# Interface mutations in a nanobody designed against an archaeal Fe-S cluster protein

The target is an archaeal Fe-S cluster protein, or one domain of it: MSYFFYENIMDHYKNPRNKGKLDFYDSEYGDSNPTCGDSVKIYLKVNGNKIEKISFEGSGCALSIASSSILTEMVKGTNLDDALNLSEKDIMNELGIKELGPNRIKCVALPVKVLKMAILSYKAKQL

The starting binder is a 116-residue nanobody: EVQLVESGGGQVETGGSLRLSCQASGSISSITLMAWFRQRPGKEREFVATIDLKDGDTTYGSSVKGRFTISRDNAKSTVYLQMNSLKPEDTAVYYCYAHYRGDSSWGQGTQVTVSS

Backbone model:
């Protein structure tokens, strides 16, 4: 475990970006992993097929919170369709994590799934 | 461009089962995610289930989790929705959705009616 990877996770855990609820949003989605107690909810404000504003609320392990923090930073201002292509590997790369065991990878996967579901919920409402 | 055709809808009694199919054609190799949505009478279209075609990962709406199963064939051209323990609240038009690079497609929908 490299020192660099440690600092990234702790920074995003102790100083989470975009944590909170948006005053105005176009879509929201929340989910939890009852086995380990992680929960994540994401709020999206969309403008012209792009994520104008994004925030999350959540509780759980440090990796879950750090992953939500970095994910929301990565997708702010990006196209909805590009955000749908993200995976937990993209989050791991941004945090400097080369590999995770099967239990820890769930902490990273949860916020990615929640984001994708929030985007799909938004698309459904536009029809 | 991708075209989607749903089939398998119909009428079934409460507690029964149906299997929906969605066949994709066109640029099917570019599809990265497929999903089912539904529109219940007087309601907005809502998410039902997704399958990520890159790794097979699935996600379900809370009202159908444990009762519905999304799956795909080996060629990734057809996606299924197995619907078990059906309730009158599941009555809806079910739509297939595909996401592919830079675009998305919707099917025409198939009616599912669950009677008492």

The site is largely helical. Target residues L84, M117, L120, A124 and L127 form a nonpolar surface, accompanied by polar D81, D82 and N85 and basic K113, K116 and K123. Binder framework residues F37, R45, F47 and W106 cover the stretch from M117 to L127, while CDR2 and CDR3 supply both packing and polar contacts.

All structures and binding changes described here are computed, and none has been measured. Numbering is sequential along each chain and follows no antibody scheme. Each round mutates the best design so far, called the reference.

## Round 1: L33I/R101G

Binder L33, in CDR1, grazes target L120, and R101, in CDR3, has no stable contact. Once L33I/R101G is made, the predicted interaction is strengthened, and this variant becomes the reference.

The G101 backbone hydrogen-bonds to target N85, and I33 lightly touches L84, K116 and L120. Binder T59 gains packing on K113, although D52 loses its salt bridge to K116. Glycine may let the loop settle closer, but neither mutation can be credited alone.

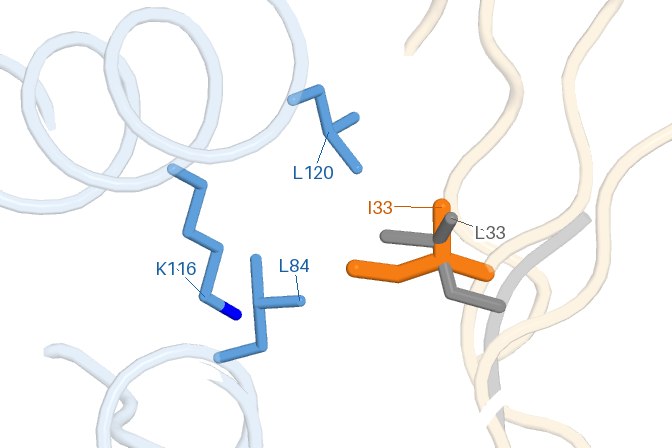
L33I beside target L84, K116 and L120, with the old side chain gray, the new one orange and target residues blue. Here and below, any dashes link polar atoms that lie close in one sampled model; the description keeps to bonds found in a majority of the models.

## Round 2: Y97I/G101Y

In CDR3, Y97 packs against target L120 and K123, and G101 bonds to N85. The binder with Y97I/G101Y is a far weaker predicted hit than the reference, which is retained.

I97 makes no lasting contact. Y101 packs against and hydrogen-bonds to target D82, but the N85 bond disappears. Binder F37 and F47 also gain packing on target S121 and Y29, respectively. These additions apparently cannot replace the original CDR3 contacts.

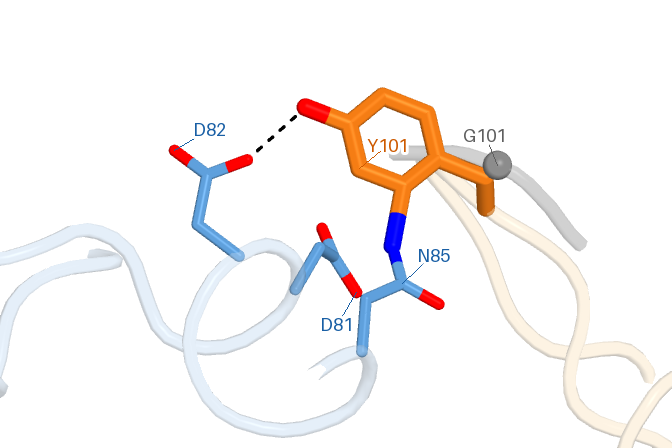
G101Y with target D81, D82 and N85.

## Round 3: G102S/S104G

Binder G102 brushes target D81, D82 and N85, while S104 brushes D81 and K123. With G102S/S104G, computed binding persists essentially unchanged, so the reference stays.

S102 hydrogen-bonds to D82, and G104 loses touch with the target. The two effects could be small, or they could cancel.

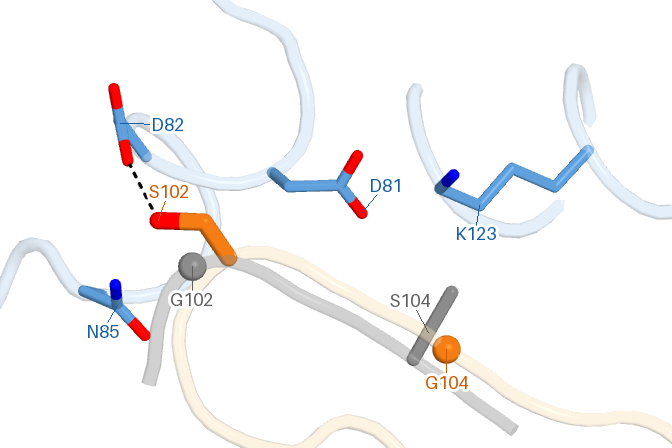
G102S/S104G with target D81, D82, N85 and K123.

## Round 4: T50D/S104R

Binder T50, in CDR2, rests on target M117, and S104 lies at the edge of D81 and K123. After T50D/S104R, the binder is expected to show a large loss in affinity, and both mutations are dropped.

No reliable pose emerges. Burying a carboxylate against methionine would be costly, and arginine could crowd or repel K123, but both explanations are conjectural.

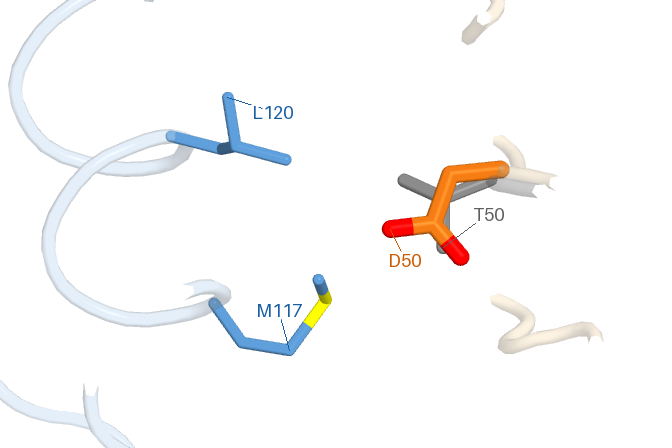
T50D, laid onto the earlier design's pose, with target M117 and L120.

## Round 5: T59I

In CDR2, T59 packs against target K113 and M117. Once T59I is made, the modelled interaction is severely undermined, and threonine is kept.

I59 touches the same residues. Binder I33 gains packing on L84, while T50 loses M117. The bulkier side chain may displace its neighbor, although the contacts hardly explain so large an effect.

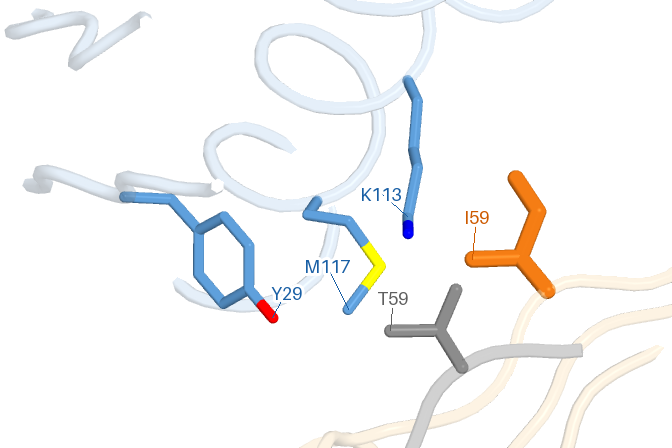
T59I with target Y29, K113 and M117.

## Round 6: G102S

Binder G102, in slight contact with target D81, D82 and N85, is now mutated alone. The binder with G102S is a stronger predicted hit and becomes the reference.

The serine hydrogen-bonds to D82, plausibly because a small hydroxyl group can reach the carboxylate without crowding the loop. By comparison, S104G appears to have offset this benefit in round 3.

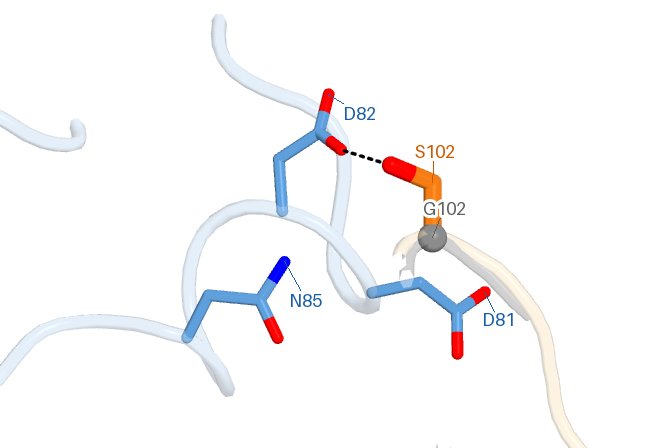
G102S with target D81, D82 and N85.

## Round 7: I33F

In the current reference, binder I33 packs against target L84. With I33F, predicted binding deteriorates, and isoleucine stays.

F33 reaches both L84 and L120, but binder T50 loses its packing on M117. The ring may gain its extra contact by disturbing the surrounding fit.

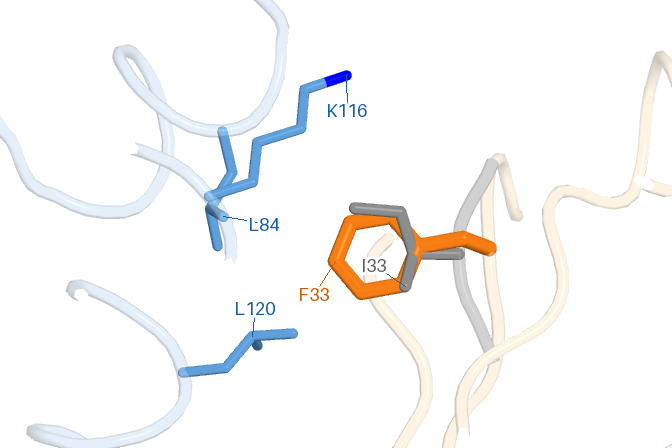
I33F with target L84, K116 and L120.

## Round 8: I33W

The same isoleucine, resting on target L84, is replaced by tryptophan. After I33W, the binder is expected to lose a great deal of affinity, leaving the reference in place.

W33 also packs on L84 and L120, while binder Y97 loses K123. The penalty grows from phenylalanine to tryptophan, which suggests limited room here.

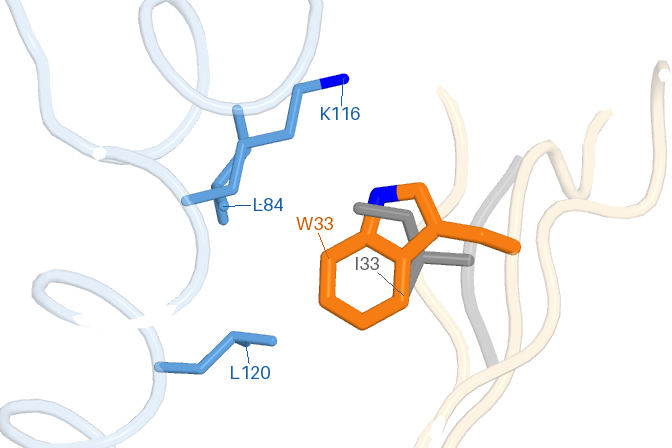
I33W with target L84, K116 and L120.

## Round 9: K54S

Binder K54, in CDR2, initially hydrogen-bonded to the backbone of target N85 but has no persistent contact in the reference. Once K54S is made, the computed interaction is roughly preserved, and the mutation is not carried forward.

S54 is equally disengaged, so the position probably contributes little in this pose.

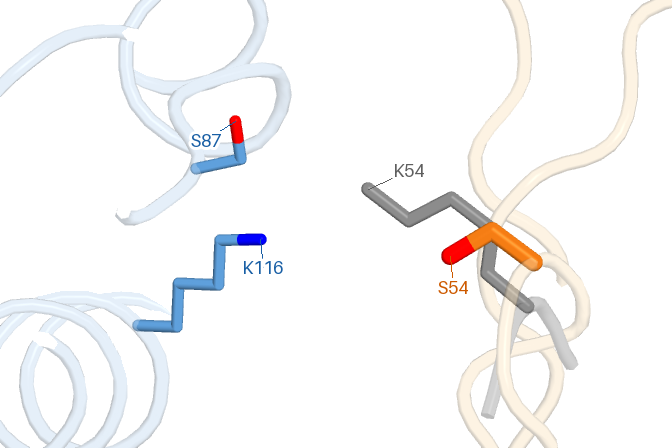
K54S with target S87 and K116.

## Round 10: I33F/T58A

Binder I33 packs on target L84, and T58, in CDR2, only skims K113. The binder with I33F/T58A is a much weaker predicted hit, and the reference is unchanged.

The complex cannot be modelled with confidence. Because I33F alone is less damaging, T58A seems to add to the loss, perhaps by removing support for the CDR2 conformation.

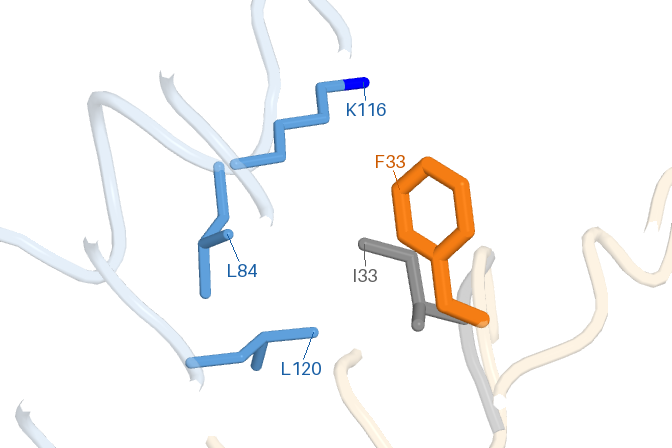
I33F, laid onto the earlier design's pose, with target L84, K116 and L120.

## Round 11: D57G/Y97M

Binder D57, originally salt-bridged to target K113, now barely reaches it, while Y97 packs on L120 and K123. With D57G/Y97M, modelled binding deteriorates sharply, and neither mutation is kept.

G57 has no stable contact, and M97 retains L120 but loses K123. A flexible methionine may substitute poorly for the broad ring, though glycine could also loosen CDR2.

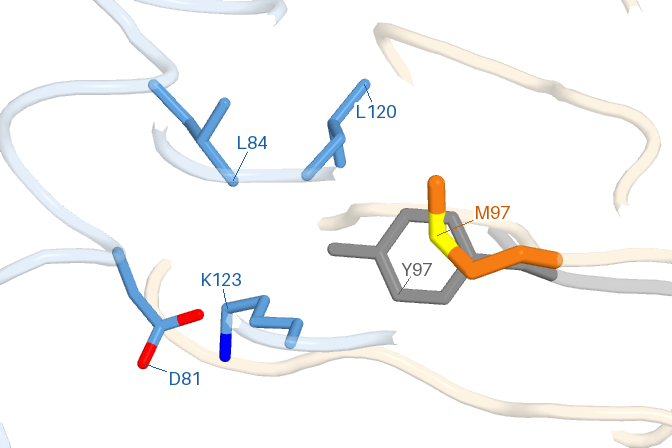
Y97M with target D81, L84, L120 and K123.

## Round 12: D103K

In CDR3, D103 makes only glancing contact with target D81. After D103K, the binder is expected to match the reference in affinity, so aspartate remains.

K103 is similarly peripheral, although binder S104 gains a hydrogen bond to D81. Charge reversal beside an acidic residue might seem attractive, but no salt bridge forms, which may explain the neutral result.

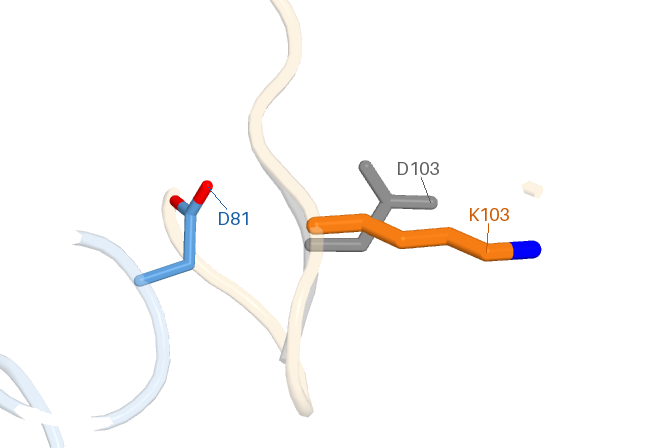
D103K with target D81.

## Round 13: D52E/D103T

Binder D52, in CDR2, only grazes target K116, as D103 does D81. Once D52E/D103T is made, the predicted interaction is strengthened, and this variant becomes the reference.

E52 restores the salt bridge to K116, presumably through its longer reach, while T103 remains marginal to D81. The bridge is the likelier cause, but neither mutation is tested alone.

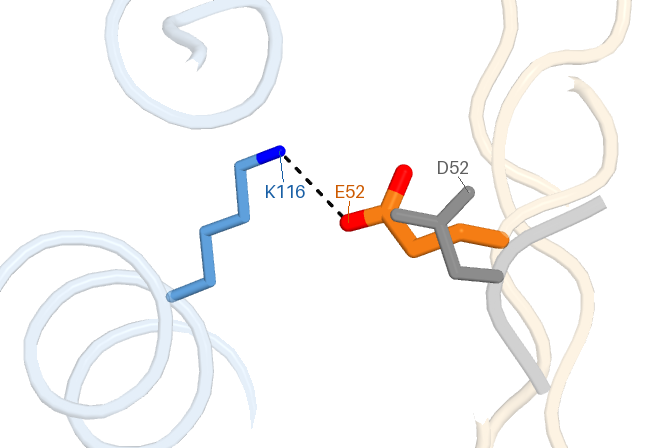
D52E with target K116.

## Round 14: T32D/E52Q

Binder T32, in CDR1, lightly touches target N85, and E52 pairs with K116. The binder with T32D/E52Q is a weaker predicted hit, so the reference stands.

Neutral Q52 barely contacts K116, and D32 only brushes L84 and N85. Binder H99 loses its hydrogen bond to N85, while S104 gains one to D81. The result fits a role for negative charge at position 52, but T32D may share responsibility.

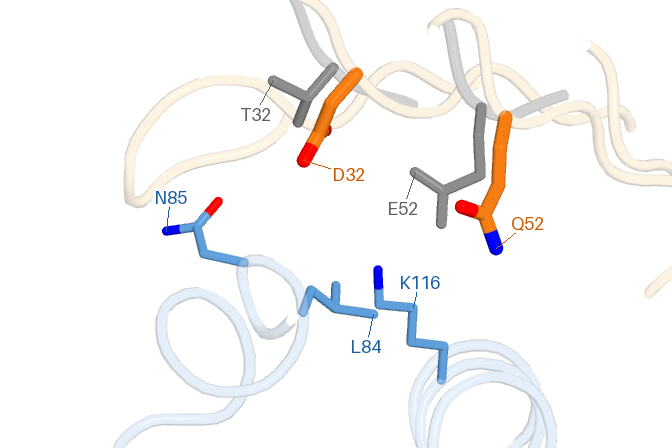
T32D/E52Q with target L84, N85 and K116.

## Round 15: Y97E

Binder Y97 lies against target L120 and K123. With Y97E, computed binding deteriorates severely, and tyrosine is retained.

No dependable pose is obtained. Glutamate could in principle pair with K123, but it removes the ring and places charge beside L120. Together with the isoleucine and methionine variants, this suggests that aromatic packing matters here.

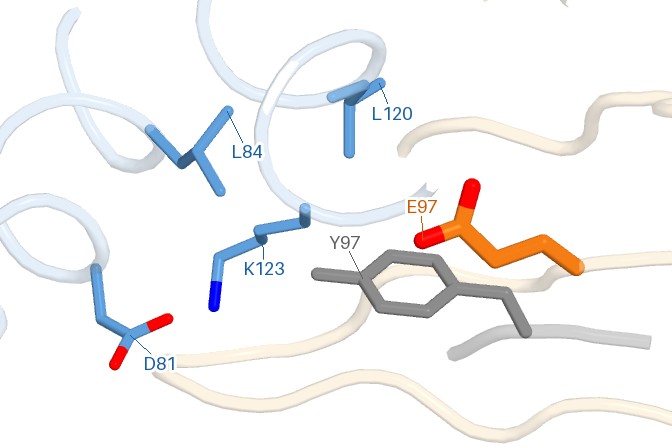
Y97E with target D81, L84, L120 and K123.

## The resulting design and what the target favors

The best design is that of round 13, carrying L33I/D52E/R101G/G102S/D103T. It is predicted to bind far better than the starting nanobody, with moderate confidence in the modelled interface.

Its sequence is: EVQLVESGGGQVETGGSLRLSCQASGSISSITIMAWFRQRPGKEREFVATIELKDGDTTYGSSVKGRFTISRDNAKSTVYLQMNSLKPEDTAVYYCYAHYGSTSSWGQGTQVTVSS

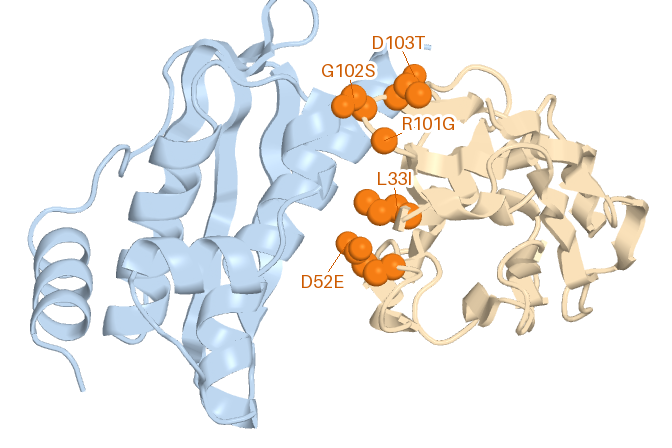
The final complex, with the target pale blue, the binder pale orange and side chains that differ from the start as orange spheres.

The predictions favor close packing across the target's nonpolar surface: tyrosine at binder position 97 against L120 and K123, a compact aliphatic residue at 33 against L84, and threonines at 50 and 59 against M117. Binder F37, R45, F47 and W106 complete this surface, although they are never varied.

Around it, the predictions favor well-placed polar groups. Binder H99, also untested, engages target D81, L84 and N85. Glycine at 101 offers its backbone to N85, serine at 102 bonds to D82, and glutamate at 52 reaches K116. Positions 54 and 103 appear more tolerant.

The models argue against aromatic bulk at 33, isoleucine at 59 and loss of the ring at 97. Less certainly, since these mutations occur only in pairs, they disfavor charge at 50, alanine at 58 and replacement of S104. Added contacts appear useful only when the existing fit survives.